Biochemist: A lone aspartate sits among the basic and hydrophobic side chains of this site, on a thioesterase domain-containing protein from Lachnospiraceae.

The target's sequence is: MDFEKLKSFRNINNNFAKLLGIELTELSKGYAKAQMTIKKEFLNPIGSLHGGCLYTIADIAGGAAACSYGIHVTTIDGGFHYLRAGINTERLYATATEIKKGKRISVYNISVTDQDNMELAVGIFSFMSLGKPIEI

The starting minibinder, our first baseline, is: SERPEVKALAAEWERGPSPRISVELLKALAMALDDGELSDPDVRAIAERMARRDPDPQIRQFVRMLLKDVDES

Predicted complex (target, then binder):
């Protein structure tokens, strides 16, 4: 798998990620990192970062890591824990690391950190291989 | 092969499938596939019943993919 080509393909073609400004910055076999810059629109009425941003960047990083094997995947479940409110958050980073790569189901640990490397959320996501090769 | 976690989840699934139980049984069957044990007649029979009778068509499709992988391995 050409990981730079796959990374570019996903950054160009994931419209929801683009809407939120989420970008994959690292991609290798069973590993991905994504980042986003926080905009005022992402804040809840109290001024803290909306939890949906944390979940979305985690899912995108996990999905990219699961796709690194060259087969399309879909999320089948994910447990997610919010550890700290996103107060004065300027950037998010999501890092997906492989727990298990099965024939059909793969499992990833995802850590979401802010610009100060403070862990805001953690999760474990499972992905189902759809069996279709990624054509890029 | 002895897979008590698959058999326990299958018994619970037979009493009443729910989204949680269906996902957990799917994961257990996928692990049995990885370990070369989905071809065991008892475990395979569970997967075949799930592929036919789970109320969620997506779950049925995913279990059919596991069965296809056994047949093609």
């Amino acid at each position: 798998m050409d990981f730079e080509k796959l990374k570019s393909f996903r950054n160009i073609n994931n419209n929801f990620a683009k809407l939120l400004g989420i970008e994959l910055t690292e991609l290798s076999k069973g590993y991905a990192k994504a980042q986003m810059t926080i905009k005022k629109e992402f804040l809840n009425p109290i001024g803290s970062l909306h939890g949906g941003c944390l979940y979305t960047i985690a899912d995108i990083a996990g999905g990219a890591a699961a796709c690194s094997y060259g087969i399309h995947v879909t999320t089948i479940d994910g447990g997610f824990h919010y550890l700290r409110a996103g107060i004065n958050t300027e950037r998010l980073y999501a890092t997906a690391t492989e727990i298990k790569k099965g024939k059909r189901i793969s499992v990833y640990n995802i850590s979401v950190t802010d610009q100060d490397n403070m862990e805001l959320a953690v999760g474990i996501f499972s992905f189902m291989s759809l069996g279709k090769p990624i054509e890029i | 092969s002895e897979r008590p976690e698959v058999k326990a989840l299958a018994a619970e699934w037979e009493r009443g499938p729910s989204p949680r139980i269906s996902v957990e049984l799917l994961k257990a069957l996928a692990m049995a596939l990885d370990d070369g044990e989905l071809s065991d007649p008892d475990v395979r029979a569970i997967a075949e019943r799930m592929a036919r009778r789970d109320p969620d068509p997506q779950i049925r499709q995913f279990v059919r993919m596991l069965l296809k992988d056994v047949d093609e391995s």

Structural biologist: That aspartate is the target's D77, and the binder faces the site with helices 2 and 4. All structures and binding outcomes here are computed, and none has been measured.

Biochemist: Binder K27 forms a salt bridge with target D77 and rests against I76 and I105. Would K27R be worth keeping?

Structural biologist: No, predicted binding declines. Arginine keeps the salt bridge but leaves both isoleucines, and binder F62 loses I76, so charge alone seems insufficient.

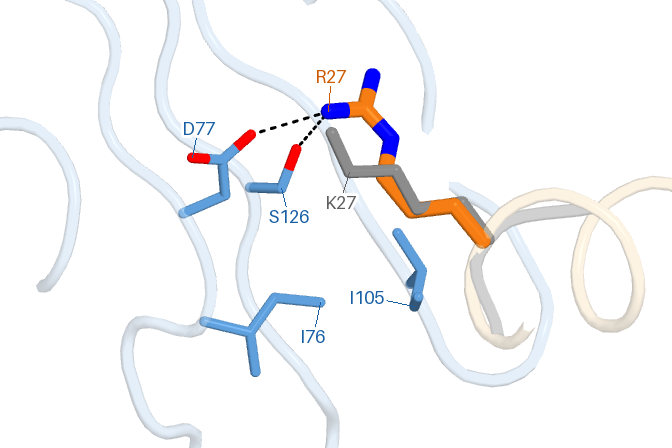
K27R near target I76, D77 and I105, with the old side chain gray, the new one orange and target residues blue. Each close-up shows one of several predicted models, with close polar atoms joined by dashes; the text goes by what most predictions agree on, which may be fewer bonds.

Biochemist: Binder L33 leans on target K103. Does binding survive L33F intact?

Structural biologist: Yes, it is predicted to stay about level. The ring makes the same contact, and binder D34 loses its salt bridge to target K100 at no evident cost. We keep leucine.

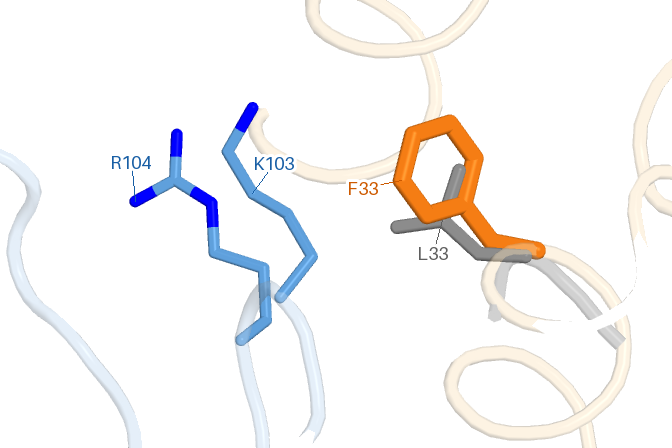
L33F beside target K103 and R104.

Biochemist: Binder A30 sits against target I105. Does A30G weaken or strengthen binding?

Structural biologist: It strengthens predicted binding and becomes the baseline. Glycine only grazes I105, but binder M31 now reaches target K100. Removing the methyl may let the helix settle differently.

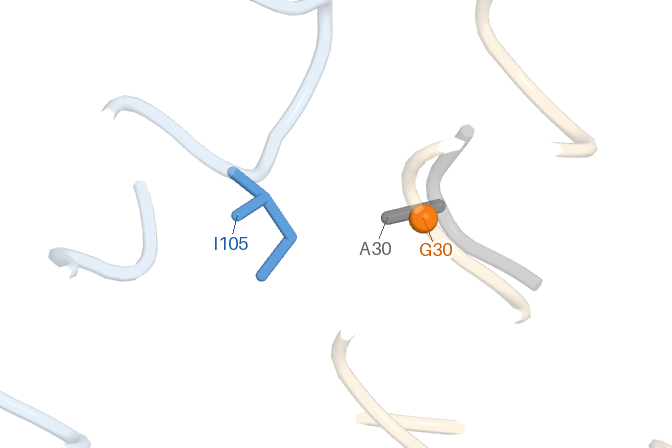
A30G beside target I105.

Biochemist: Binder K27 now touches I76 and pairs with D77. How does binding shift, if at all, with K27S?

Structural biologist: Downward, in the prediction. Serine merely brushes I76 and I105, and probably suffers from having neither the charge nor the reach for D77.

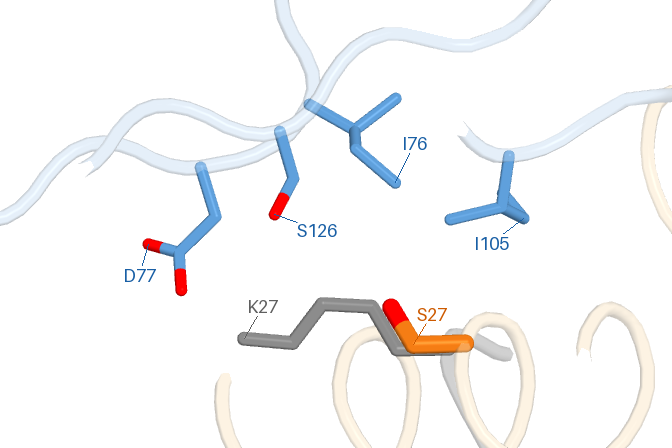
K27S near target I76, D77, I105 and S126.

Biochemist: Next is M31W/D34L/F62E/M65Y. Binder M31 touches K100, while D34 pairs with K100, touches G102 and hydrogen-bonds to the K103 backbone. F62 covers T74, I76, M128 and L130, and M65 meets R104 and M128. Is this variant worth pursuing?

Structural biologist: No, it is predicted to bind far worse, with no reliable placement on the target. Putting glutamate on a largely hydrophobic patch is a plausible cause, but this step cannot separate the substitutions.

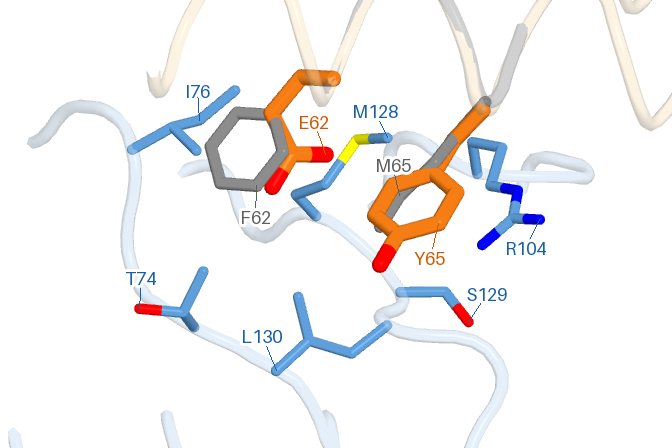
F62E and M65Y laid onto the earlier design's pose, near target I76, R104, M128 and L130.

Biochemist: In the baseline, binder D69 forms a salt bridge with R104, and K27, M31 and M65 sit as before. Would K27N/M31K/M65Q/D69E be worth adopting?

Structural biologist: No, computed binding falls steeply. Q65 hydrogen-bonds to R104 and E69 keeps the salt bridge, but N27 loses D77 and K31 scarcely meets K100. The lost charge pair and lysine facing lysine may both contribute.

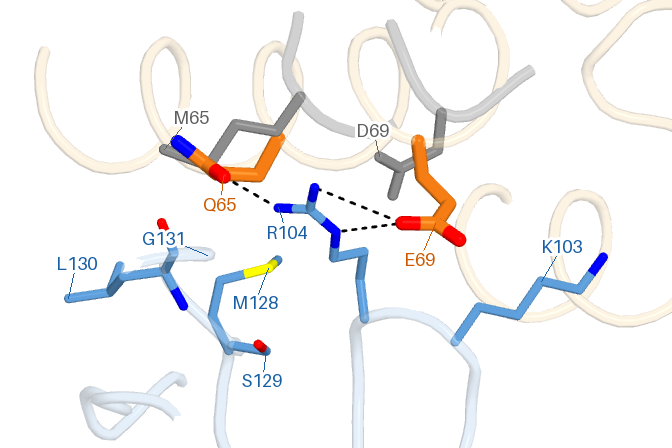
M65Q and D69E near target K103, R104 and M128.

Biochemist: Binder M31 touches K100, L33 touches K103, F62 covers its hydrophobic patch and L66 lies against R104. Does binding survive M31R/L33I/F62H/L66I?

Structural biologist: No, predicted binding weakens drastically, and the complex has no trustworthy arrangement. Arginine beside K100 or a more polar ring at 62 could hurt, though neither is isolated.

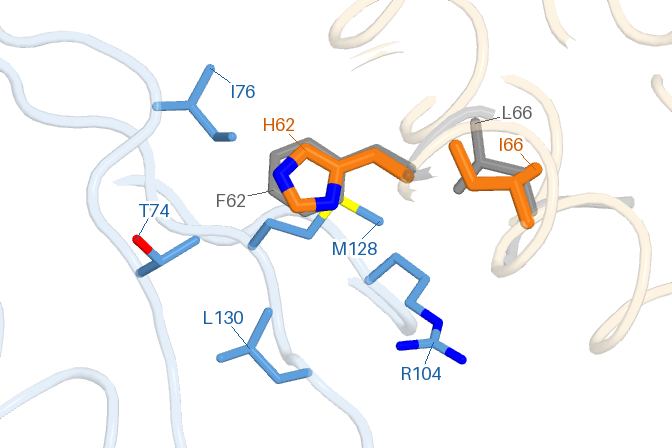
F62H and L66I near target I76, R104, M128 and L130.

Biochemist: Take M31W alone, where methionine touches only K100. Does it weaken or strengthen binding?

Structural biologist: It strengthens modelled binding, making this the baseline. Tryptophan spans K100, I105 and V107, and that broad nonpolar contact apparently outweighs losing the salt bridge from D34 to K100. A helpful substitution can thus hide in a poor combination.

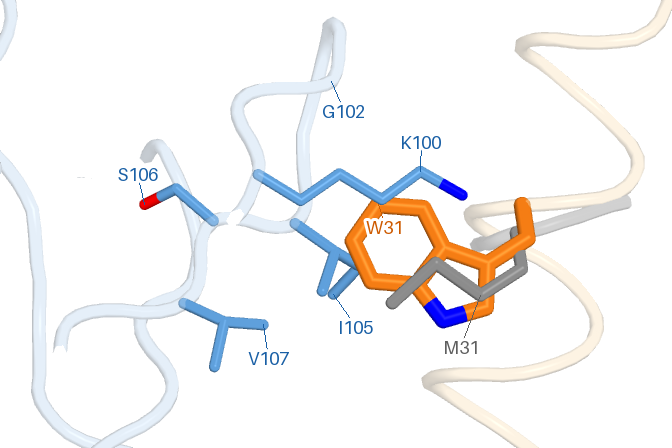
M31W beside target K100, I105 and V107.

Biochemist: Binder M65 contacts R104 and M128. Which way does M65Y alone move binding?

Structural biologist: The prediction moves down. Tyrosine keeps R104 and trades M128 for L130. Perhaps flexible methionine fits this spot better than a rigid ring.

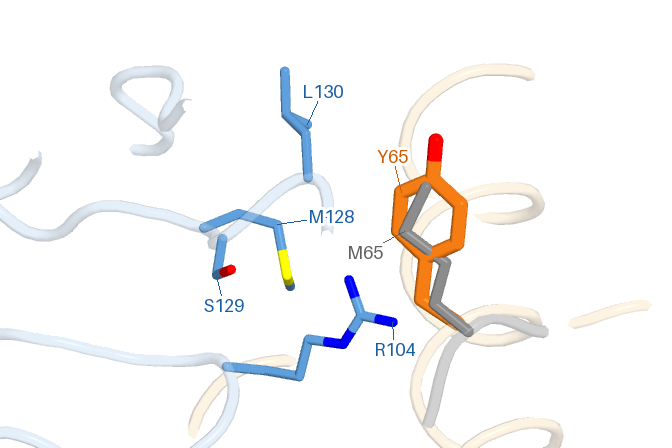
M65Y near target R104, M128 and L130.

Biochemist: Binder K27 currently lies along I76 and I105 and pairs with D77. Is K27L worth pursuing?

Structural biologist: No, it is expected to bind worse. Leucine touches both isoleucines and S126, but the salt bridge goes and binder F62 loses I76 and L130. Hydrophobic contact alone seems insufficient too.

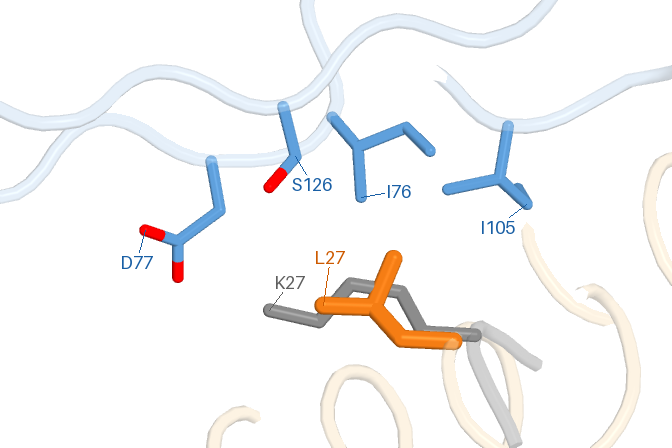
K27L near target I76, D77, I105 and S126.

Biochemist: Binder E24 sits close to target D77, negative beside negative. Would E24F be worth keeping?

Structural biologist: No, predicted binding declines. Phenylalanine removes the like-charge pairing and hardly reaches D77. The contacts don't explain the loss.

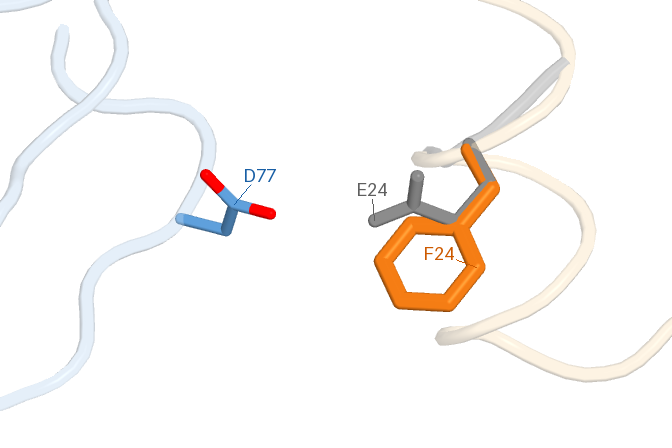
E24F near target D77.

Biochemist: Binder L26 grazes I76, L33 touches K103, L66 touches R104, and D69 meets K103 and pairs with R104. Does binding come through L26F/L33Y/L66A/D69N intact?

Structural biologist: No, it is predicted to weaken sharply, with no dependable binding pose. Shrinking L66 and neutralizing D69 could both loosen the hold on R104, but the other substitutions may matter as well.

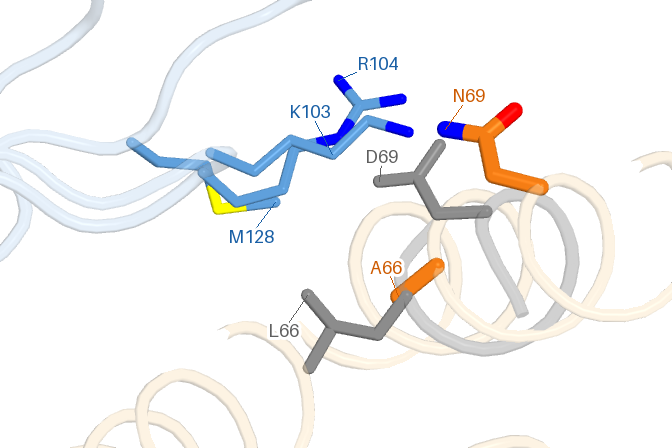
D69N and L66A laid onto the earlier design's pose, near target K103, R104 and M128.

Biochemist: Binder W31 spans K100, I105 and V107. Does W31H weaken or strengthen binding?

Structural biologist: It weakens computed binding. Histidine keeps K100 and I105 and adds a hydrogen bond to K100, and binder D34 regains its salt bridge. However, V107 is lost, which suggests that nonpolar coverage counts for more here than those polar bonds.

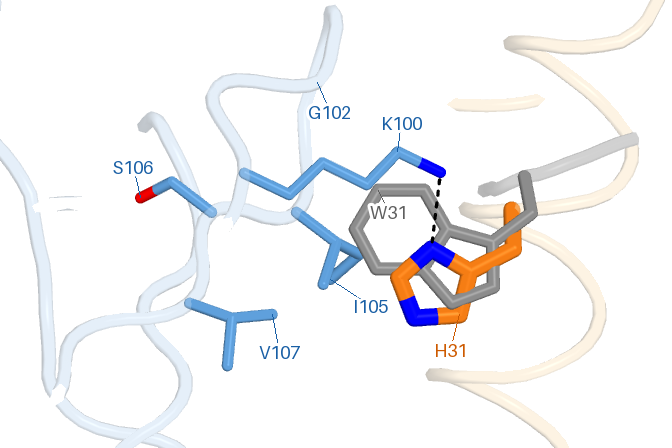
W31H beside target K100, I105 and V107.

Biochemist: Binder S73, in the terminal loop, has no consistent target contact. Does S73Q shift binding?

Structural biologist: Not appreciably, by the prediction. Glutamine finds no lasting partner either, probably because it is too far away. The baseline stands.

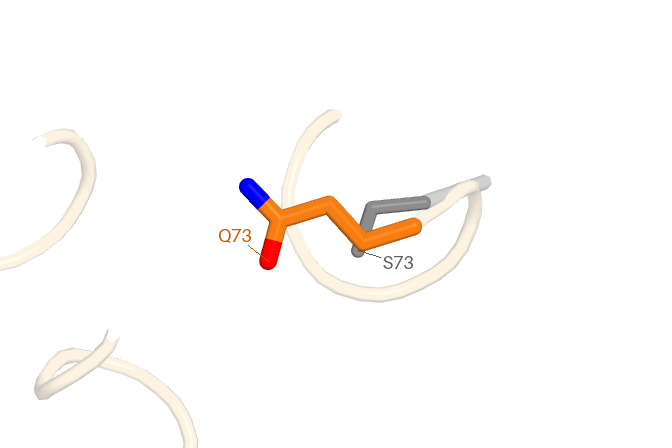
S73Q, with no target residue close enough to draw.

Biochemist: Binder L33 still rests on K103. Is L33M worth pursuing?

Structural biologist: Not for binding, which is predicted to be about unchanged. Methionine reaches R104 as well as K103, but this position seems indifferent among these nonpolar side chains. Leucine stays.

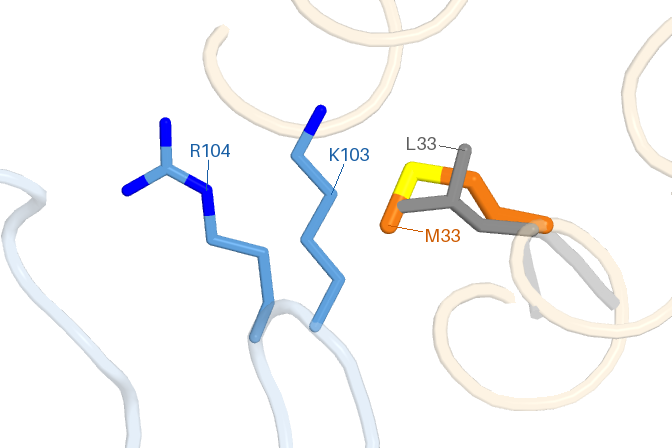
L33M beside target K103 and R104.

Biochemist: Binder M65 lies against R104 and M128. Would M65E be worth adopting?

Structural biologist: No, modelled binding drops. Glutamate gains a salt bridge to R104 but, like tyrosine, loses M128. The charge pair apparently cannot replace methionine's nonpolar fit.

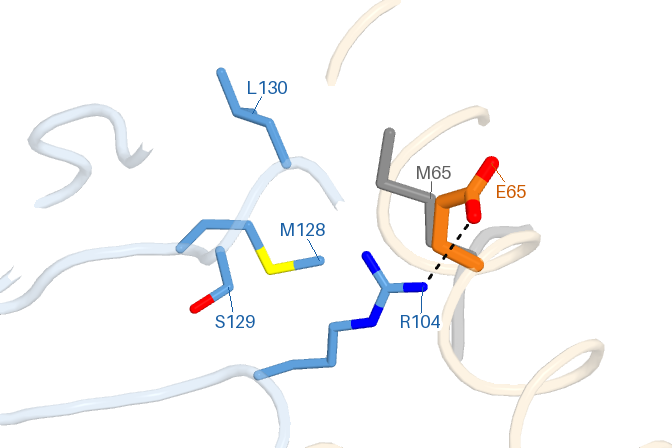
M65E near target R104, M128 and L130.

Biochemist: Binder L26 and G30 skim I76 and I105 respectively, L33 touches K103, and D69 meets K103 and pairs with R104. Does binding survive L26I/G30E/L33I/D69N?

Structural biologist: No, the prediction is far weaker, and no convincing complex emerges. Glutamate may crowd I105, and asparagine cannot form a salt bridge with R104, but the individual effects are unresolved.

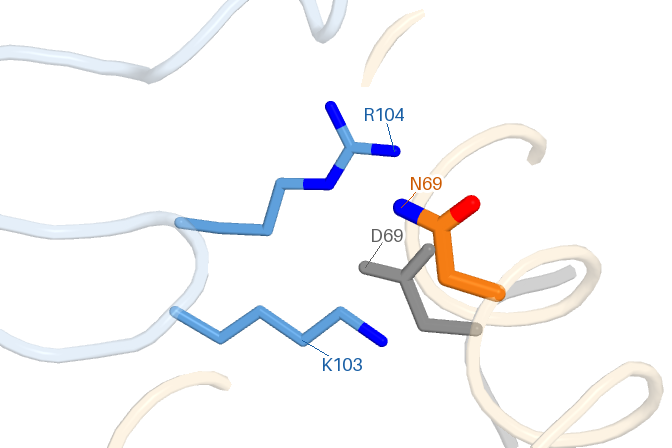
D69N laid onto the earlier design's pose, near target K103 and R104.

Biochemist: With binder K27 holding I76, I105 and D77, does K27Y weaken or strengthen binding?

Structural biologist: It weakens predicted binding. Tyrosine touches both isoleucines and hydrogen-bonds to S126, but gives up the D77 salt bridge. Lysine seems to suit this position because it offers both charge and nonpolar contact.

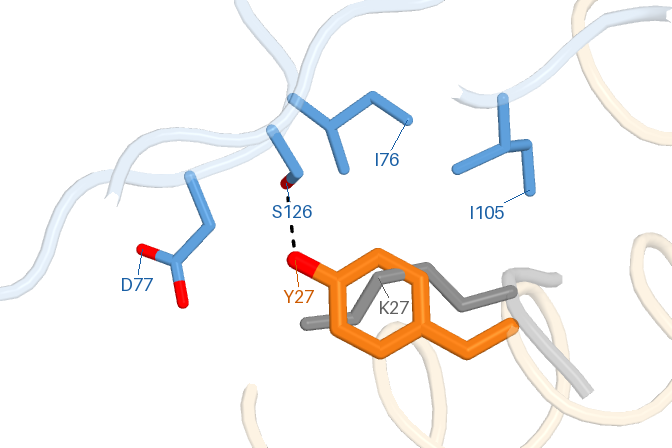
K27Y near target I76, D77, I105 and S126.

Biochemist: Binder F62 covers T74, I76, M128 and L130, while E5, D56 and V70 make no sustained target contact. How does binding shift with E5R/D56S/F62W/V70A?

Structural biologist: Upward, in the prediction, so all four carry forward. W62 covers T74, I76 and M128, and the other three stay off the target. Binder V23 moves from D77 to I76 and L26 settles against I76 and M128, while K27 loses I76 and M65 loses M128. The larger ring may reorganize this packing, but no variant isolates it.

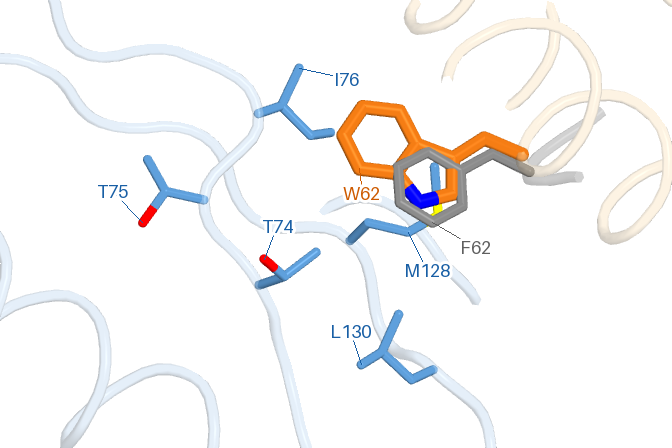
F62W near target T74, I76, M128 and L130.

Biochemist: Which design comes out best overall?

Structural biologist: That one, carrying E5R/A30G/M31W/D56S/F62W/V70A. It is predicted to bind far better than the start, with a confidently modelled interface.

Its sequence is: SERPRVKALAAEWERGPSPRISVELLKALGWALDDGELSDPDVRAIAERMARRDPSPQIRQWVRMLLKDADES

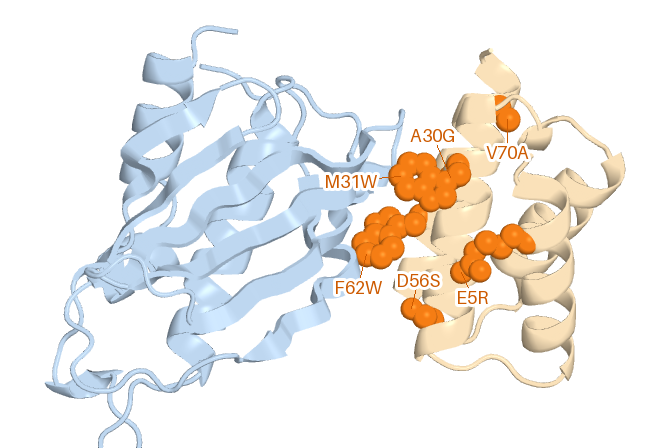
The final complex, with the target pale blue, the binder pale orange and side chains that differ from the start as orange spheres.

Biochemist: So what does this target want from a binder?

Structural biologist: The predictions favor broad nonpolar coverage of its strands, with a few well-placed charges. On binder helix 2, they favor lysine at 27 to pair with target D77 and lie against I105, glycine over alanine at 30, and tryptophan at 31 across K100, I105 and V107. Binder V23 and L26 add contact with I76, and D34 hydrogen-bonds to the K103 backbone.

On helix 4, the best design has a large aromatic at 62 over target T74, I76 and M128, and methionine at 65 against R104 and L130. Binder L66 and D69 also hold R104, through packing and a salt bridge, though D34, L66 and D69 are never varied alone. Positions 33 and 73 tolerate the single substitutions tried.

The predictions argue against replacing binder K27, trading nonpolar contact at 31 or 65 for a polar bond, and putting tyrosine at 65 or phenylalanine at 24. Changing several interface positions at once fares badly in every such variant modelled.